# Mutational analysis of a minibinder designed against Bacteroides RecX

The target was the regulatory protein RecX from Bacteroides, possibly a single domain of it. The site was a mostly helical surface that combined exposed hydrophobic side chains with many charged ones. The binder had 67 residues, arranged as two helices joined by an acidic loop.

Target sequence: MKGKISVDEALNQVASYCSIAERCKSDIEKKLSMWELDKEDLNSIFEYLEKENFLNESRYASAYVNDKYRFAKWGKKKIAQSLYLKGLDNNMIQESLRTIDKDVYINNLKSILEVKKRSVKAKNSFELNQKLARFALGRGFEYDDIMHVLPDLEDDY

Starting binder: MSMAVRLEYLLEDFREQFPDIVEQYDDDDDDDEEVEEEIAEEARELLEHLLERSEERRRYFRDKLRR

Predicted structure:
Amino acid sequence: MKGKISVDEALNQVASYCSIAERCKSDIEKKLSMWELDKEDLNSIFEYLEKENFLNESRYASAYVNDKYRFAKWGKKKIAQSLYLKGLDNNMIQESLRTIDKDVYINNLKSILEVKKRSVKAKNSFELNQKLARFALGRGFEYDDIMHVLPDLEDDY
Amino acid sequence: MSMAVRLEYLLEDFREQFPDIVEQYDDDDDDDEEVEEEIAEEARELLEHLLERSEERRRYFRDKLRR
């Protein structure tokens, strides 16, 4: 059952929500979904948020990419998929991915593979590399990057 | 907006991202003291990042939130 709220109070609450961190439209829709707001009121809330720069999906995408590649060490495909599921435009997603620092990104890939290598059981280096590649593909890294990184991994031998 | 509500939002943002840090390590590594220390350091860096972003955005929107 949805609660009642004035348009002004709903706006104040979602503007405050935006002031703490970047938010996308779906984040704000979820926050507003707890209340009875008709379509006209919802439209005016989003128009205000966009006009006053609380909401900017390009800026959101850039912040999201920065967080995920820095702290989650995700590959570009996983970041893109997550942003697509949040409803962001594909051109905007691809533009935001271009801001990733390539050296940091490749070092992140090496780091997660070194950690994974400690637990992987393999009969030989070919099987090991196949298992590591499958793992990194699942984290959203691209095959070309994975193949360039695999020879550089430390040999604990 | 009250301090308590602001902190709740920051904690929500942290809780959403913290599992992504833990996923970088295998289950076998979870009990390793060195792994725990590394996870704690990365979590501290994430929290500092979220706090800095929140401060910057709050300063930017200060005049727009006084109503």

All structures and binding effects described here were computed, and none was measured in an experiment. Each trial applied mutations to the reference, the best design up to that point, and was compared with it. Mutations always refer to the binder, and target residues are identified as such.

## Trial 1

D20Q, E23K and Y60F together ranked far worse than the starting design. In helix 1, neutral Q20 still touched target W74 but lost the salt bridge to target K68, and K23 lost a backbone hydrogen bond to target R139. In helix 2, F60 gave up the hydrogen bond to target N53. Removing acids near a basic surface plausibly contributed.

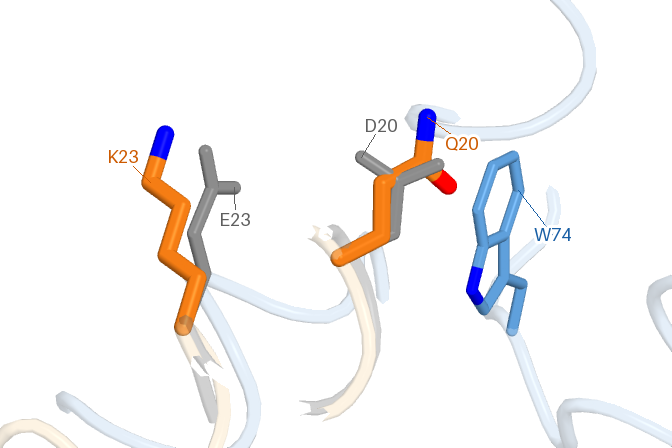
D20Q and E23K near target W74, with the old binder laid onto the new pose; in close-ups, old side chains are gray, new ones orange and target residues blue. Each close-up shows one of several predicted models, with close polar atoms joined by dashes; the description keeps to bonds found in a majority of the models.

## Trial 2

The calculation disfavored E45W, S54M and Y60S, all in helix 2. W45 gained packing against target F71, and M54 kept the contact with target I20. However, S60 no longer reached target N53, and binder D20 lost its salt bridge. The added hydrophobic surface apparently did not offset these losses.

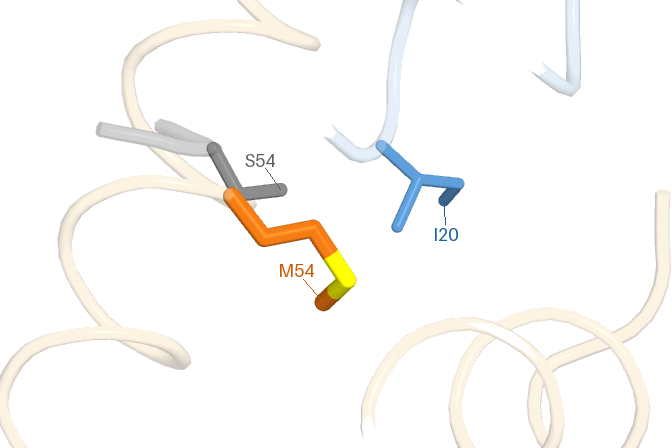
S54M beside target I20.

## Trial 3

L46D with L65T was predicted to be highly damaging. Both helix 2 positions kept their partners, target F71 for D46 and target A15 and F54 for T65. The pose nevertheless shifted, and the start of helix 1 lost contacts with target S16, Y17 and I20. Short polar side chains probably suited these hydrophobic patches less well than leucine.

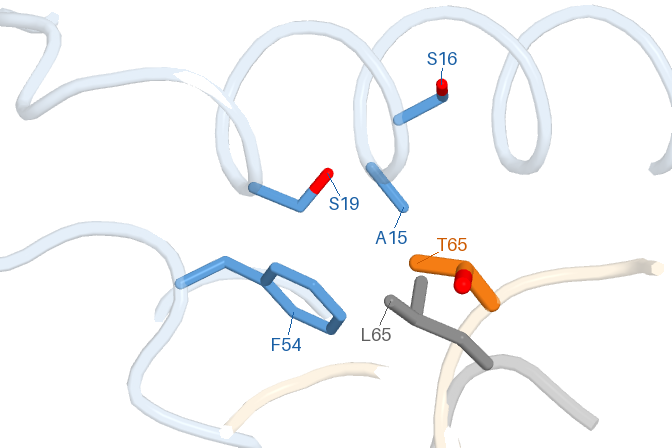
L65T with target A15, S16, S19 and F54.

## Trial 4

The Y25A and L46M variant scored below the reference. Removing the ring at the end of helix 1 eliminated packing on target V115, while M46 contacted target D67 as well as F71. The binder shifted, gaining salt bridges to target R118 but losing polar bonds to target D67 and K68, a possibly unfavorable exchange.

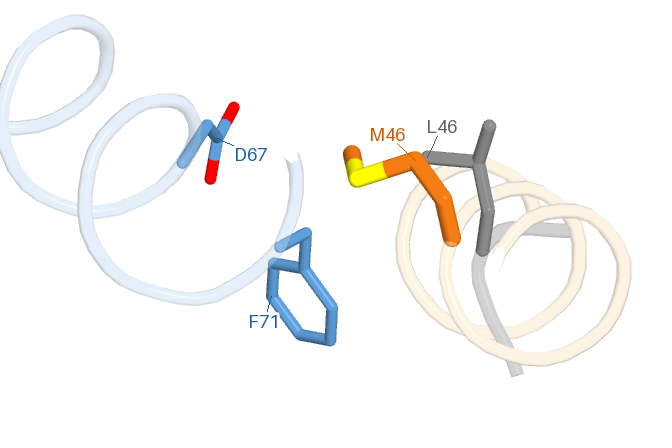
L46M with target D67 and F71.

## Trial 5

Q24E, D29Q and Y60M ranked worse as a set. Binder Q24 had hydrogen-bonded to target K73 and the backbone of target F71, whereas E24, which lacks the amide donor, had no lasting partner. M60 also lost contact, and loop position 29 stayed peripheral. The pose moved, and the salt bridge from binder D20 again broke.

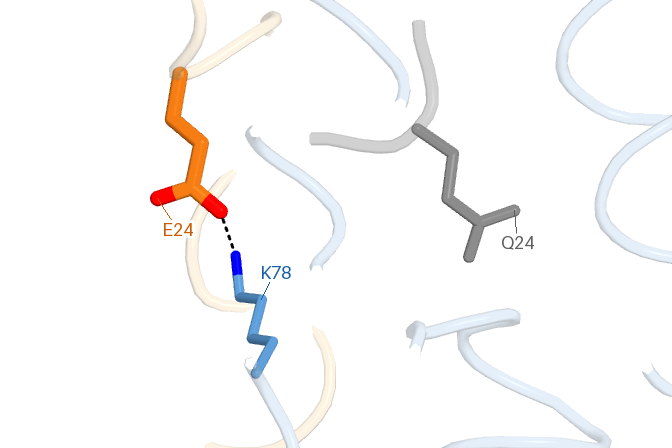
Q24E and target K78, with the old binder laid onto the new pose.

## Trial 6

Combining E23L, R57N and F61M was strongly disfavored, and the binder could not be placed reliably. In the reference, helix 2 residue R57 had paired with target E22 and bonded to the backbone of target C18, while F61 had rested on target S19, N53 and F54. Disturbing both, along with the E23 contact, may have removed too much support.

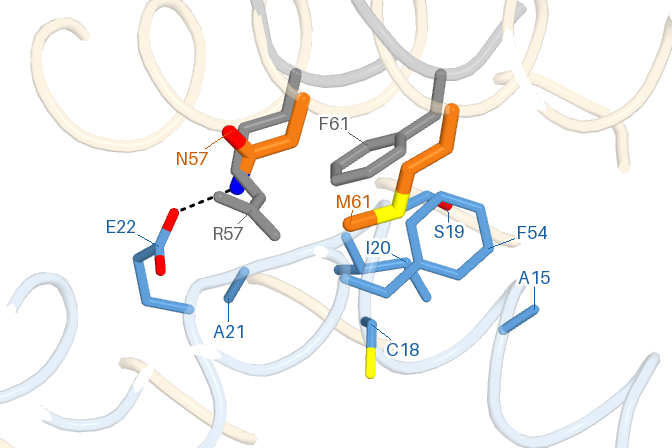
R57N and F61M with target A15, C18, S19, I20, A21, E22 and F54.

## Trial 7

D30P with S54A scored above the starting design and became the reference. A54 preserved packing on target I20, where a small nonpolar group may fit better than a hydroxyl. P30 had no stable target contact but could have stiffened the loop. There, binder D27 and D28 formed salt bridges with target K116 and R118 as binder D26 disengaged. Neither mutation was tested alone.

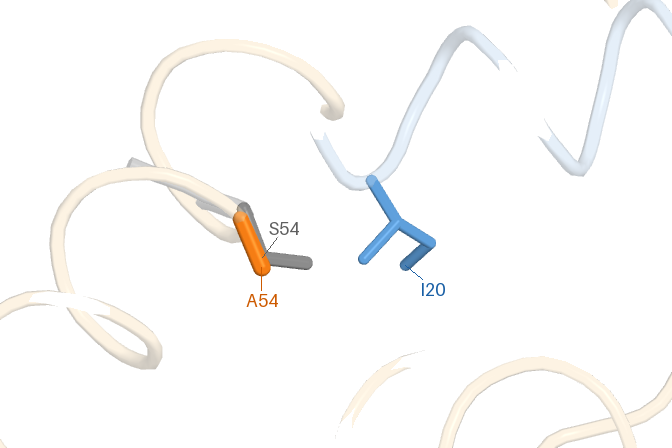
S54A beside target I20.

## Trial 8

R6D and L10F, early in helix 1, ranked far worse than the new reference. R6 had hydrogen-bonded to target S19 and lain against target I20, but the short D6 did neither. F10, like the leucine, only grazed target I20. Binder M1 and Y9 also lost packing, suggesting that this end of the helix had loosened.

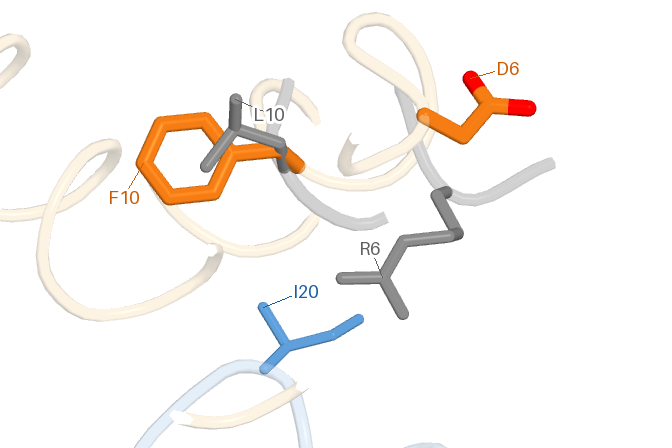
R6D and L10F near target I20, with the old binder laid onto the new pose.

## Trial 9

R6E, I21L and D27Y were predicted to be tolerated, scoring about level with the reference, which was retained. Unlike aspartate, the longer E6 still reached target I20, so packing may have mattered more here than charge. L21 remained at the margin of target F71. Y27 lost the salt bridge to target K116, but binder D26 took it over.

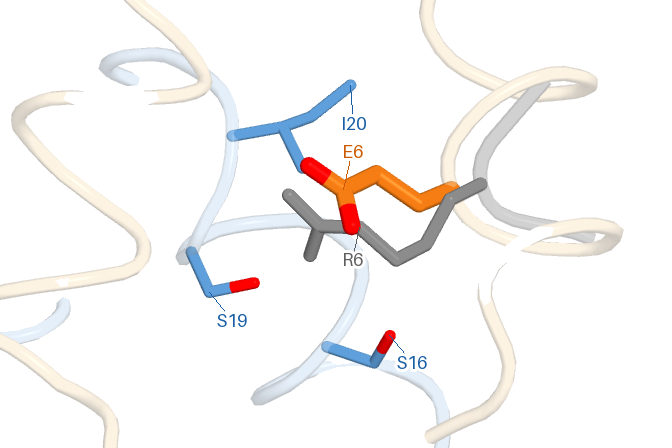
R6E with target S16, S19 and I20.

## Trial 10

The calculation favored R6F with R58Y, and both were carried forward. F6 lost the hydrogen bond to target S19 but offered an aromatic surface to target I20, consistent with a need for packing. In helix 2, Y58 formed a main-chain hydrogen bond with target S19. Binder Y60 lost its bond to target N53, which therefore appeared dispensable.

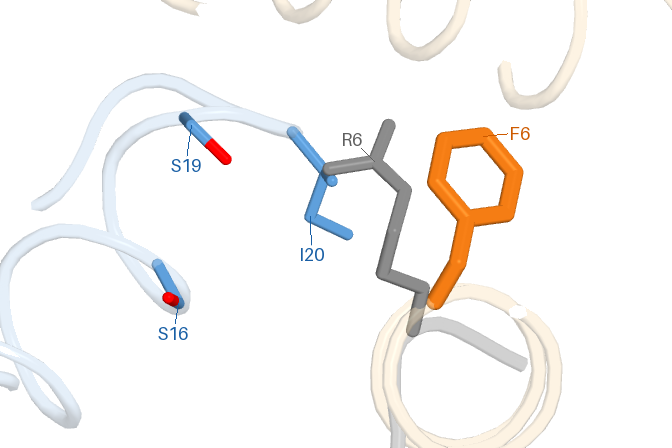
R6F with target S16, S19 and I20.

## Trial 11

Y9H, D28L and E42Q were jointly predicted to be advantageous and entered the reference. In helix 1, H9 kept contact with target Y17 and I20 but not S16. Loop residue L28 exchanged a salt bridge to target R118 for packing on target R118 and S119, while Q42 stayed peripheral. Binder E23 gained a salt bridge to target R139. Either new interaction may have helped.

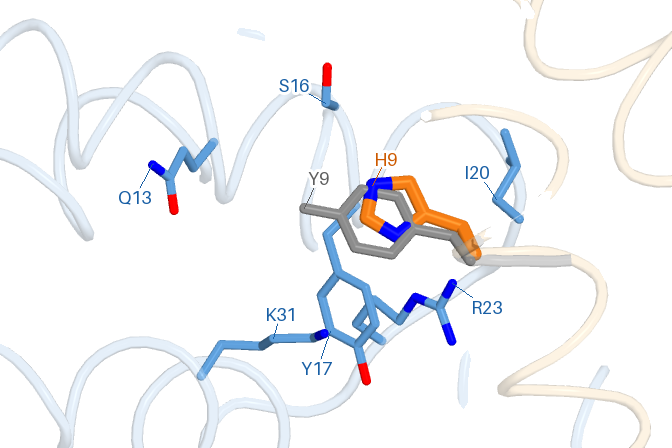
Y9H with target Q13, S16, Y17, I20, R23 and K31.

## Trial 12

The Q24N and R53W variant scored far below the reference. The shorter N24 lost the bond to the target F71 backbone and touched target I112 instead. In helix 2, W53 replaced a salt bridge to target D67 with a hydrogen bond and packed on target F71. The pose shifted, suggesting that the original pair had helped to position the binder.

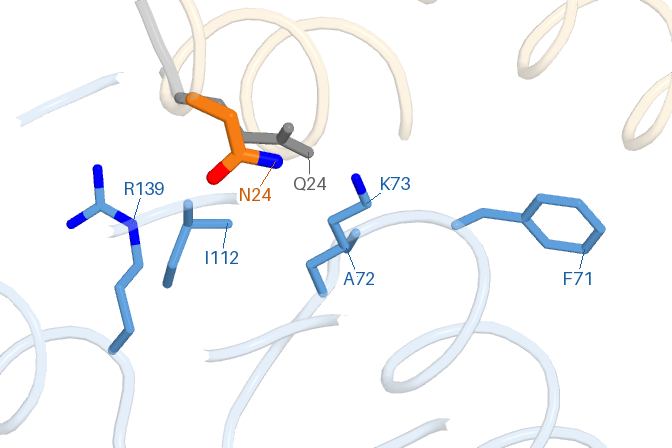
Q24N with target F71, A72, K73, I112 and R139.

## Trial 13

H49F with L65K was strongly disfavored. F49 still packed on target F71, but its ring could not reproduce the histidine's hydrogen bond to target D67. At the end of helix 2, K65 left the patch formed by target A15, S19 and F54. Each mutation removed an interaction, and either could have accounted for the decline.

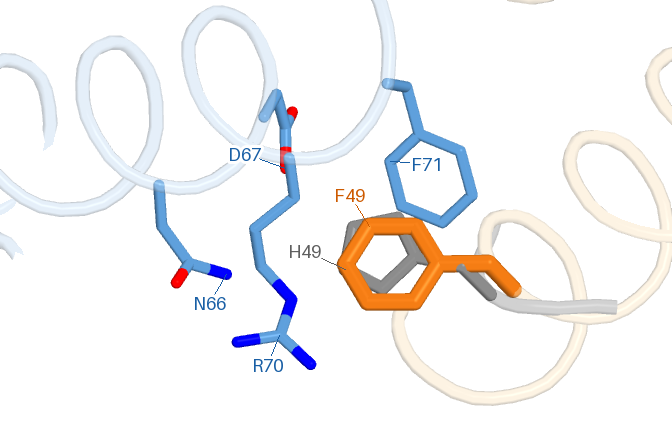
H49F with target N66, D67, R70 and F71.

## Trial 14

L46I and Y58R ranked worse than the reference. I46 retained contact with target F71, and R58 kept the main-chain bond to target S19, showing that this bond did not require tyrosine. R58 even added packing on target S19 and I20, although neighboring binder R57 lost some contacts. These changes did not clearly explain the result.

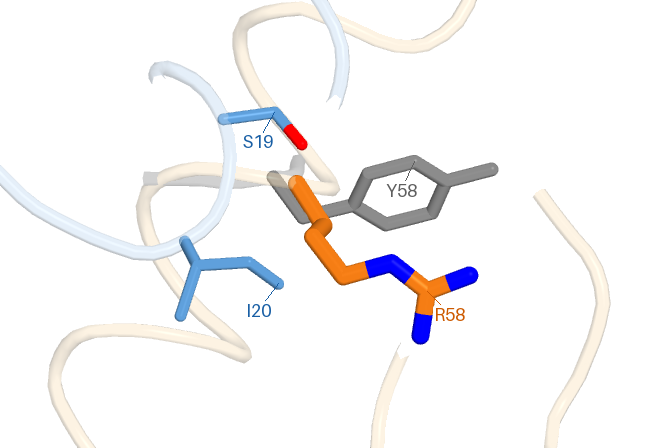
Y58R with target S19 and I20.

## Trial 15

The pairing of E45Y and F61V was predicted to be very damaging. Y45, like the glutamate, only brushed target F71. V61 kept contact with target S19 and F54 but lost target N53, and binder Q24 lost its hold on target F71 and K73. Valine probably filled this site less completely than phenylalanine, and it is also less suited to a helix.

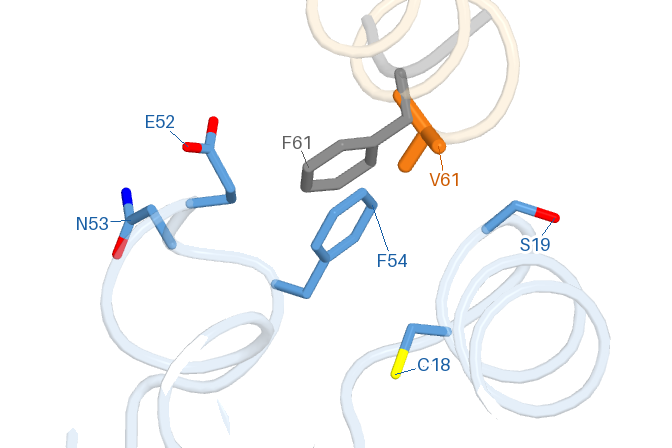
F61V with target C18, S19, E52, N53 and F54.

## Trial 16

L28F with R57G scored far below the reference. F28 still packed near the loop's earlier position, on target V115 and R118. G57, however, lost the salt bridge to target E22 and the hydrogen bonds to the backbone of target C18, A21 and F54. Losing this network was the likelier cause, and glycine may also have destabilized helix 2.

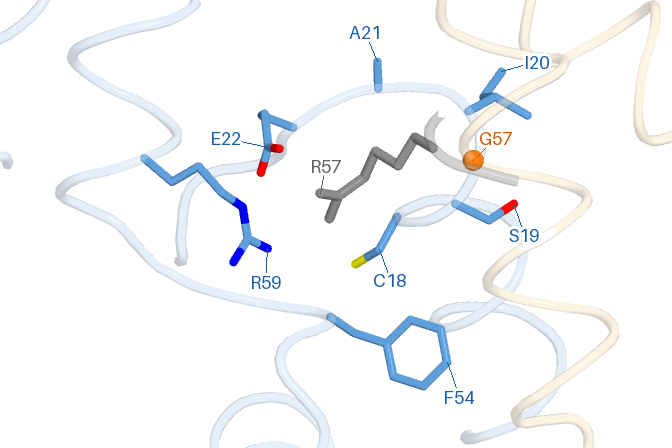
R57G with target C18, S19, I20, A21, E22, F54 and R59.

## Trial 17

The calculation strongly disfavored V5M, E38K and A54R. M5 made no lasting contact, and the charge reversal at position 38 in helix 2 broke a salt bridge to target R118. R54 bonded to the backbone of target I20, but binder M1, F6 and H9 lost packing nearby. The large arginine may have crowded helix 1 away.

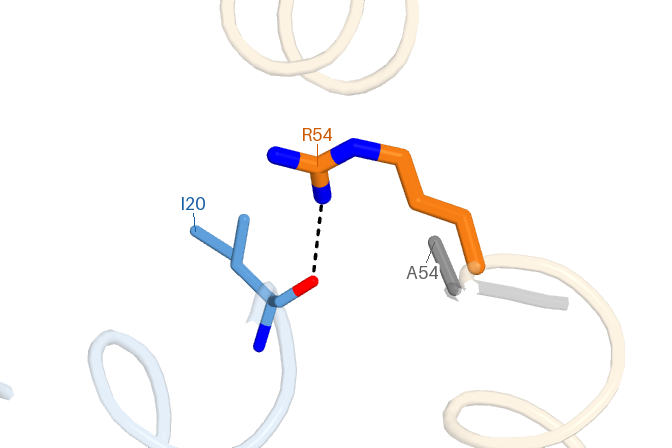
A54R beside target I20.

## Trial 18

E38K with A54L ranked worse, though less severely than the preceding variant. K38 again lost target R118, which paired with binder D32 and E34 instead. L54 did not maintain contact with target I20, and binder Y58 lost its main-chain bond. This fitted a preference for a small residue at position 54, although E38K confounded the comparison.

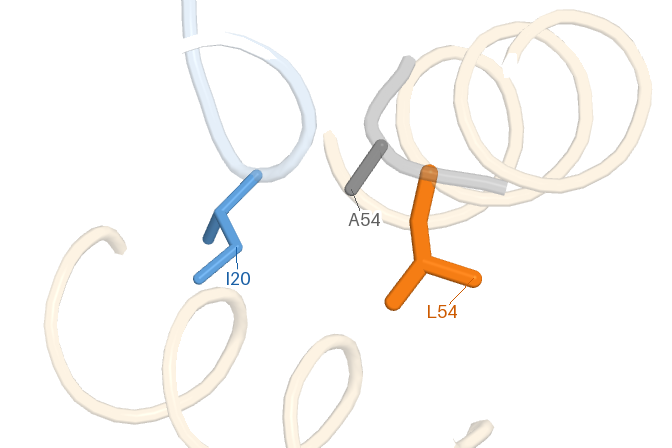
A54L beside target I20.

## Trial 19

L28K and R53E were predicted to be severely damaging, and no dependable binding pose emerged. In the reference, L28 had packed against target R118 and R53 had paired with target D67. Each mutation would have brought like charges together at these sites, so repulsion was a plausible explanation.

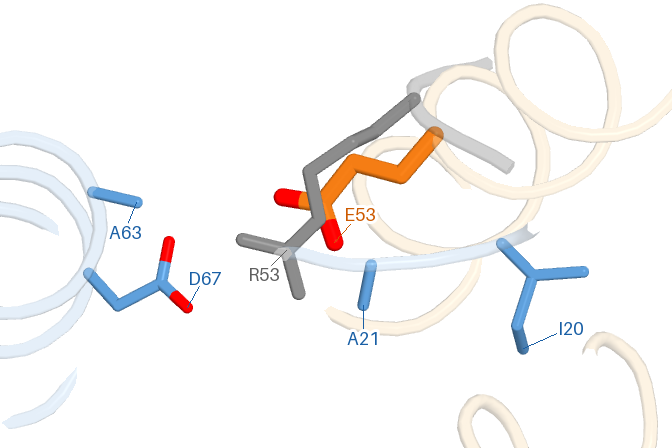
R53E with target I20, A21, A63 and D67, with the variant laid onto the earlier design's pose.

## Final design

The best design came from trial 11 and carried R6F, Y9H, D28L, D30P, E42Q, S54A and R58Y. It ranked far better than the starting binder, and its interface was predicted with confidence.

Final binder: MSMAVFLEHLLEDFREQFPDIVEQYDDLDPDDEEVEEEIAEQARELLEHLLERAEERYRYFRDKLRR

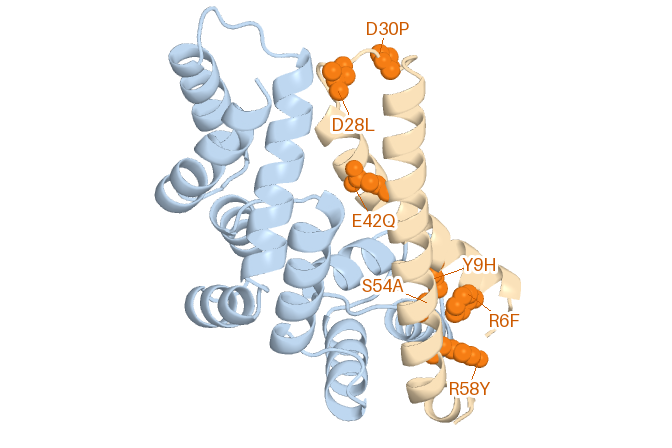
The final complex, with the target pale blue, the binder pale orange and side chains that differ from the start shown as orange spheres.

## What the predictions favor at this site

Because mutations were always combined, preferences at individual positions remain inferences. Around target I20, the predictions favored a side chain long enough to pack at binder position 6, such as phenylalanine, a ring at position 9 and a small alanine at position 54. Beside this patch, binder R57 supplied the reach and hydrogen-bond donors to engage target E22 and the surrounding backbone. Hydrophobic F61 and L65 covered target F54.

In the middle of the site, the favored designs kept binder L46 against target F71, with H49 donating a hydrogen bond and R53 offering a positive charge to target D67. Binder D20 and E23 complemented target K68 and R139, and the amide of Q24 reached the target F71 backbone. Near the loop, binder Y25 and L28 provided packing, while nearby acids met target K116 and R118 and appeared partly interchangeable.

The predictions argued against bulky residues at binder position 54, shorter side chains at 24, 57 or 61, polar replacements for L46 or L65, and like charges facing target D67 or R118. Adding aromatic residues around target F71 brought no predicted benefit in the combinations tried.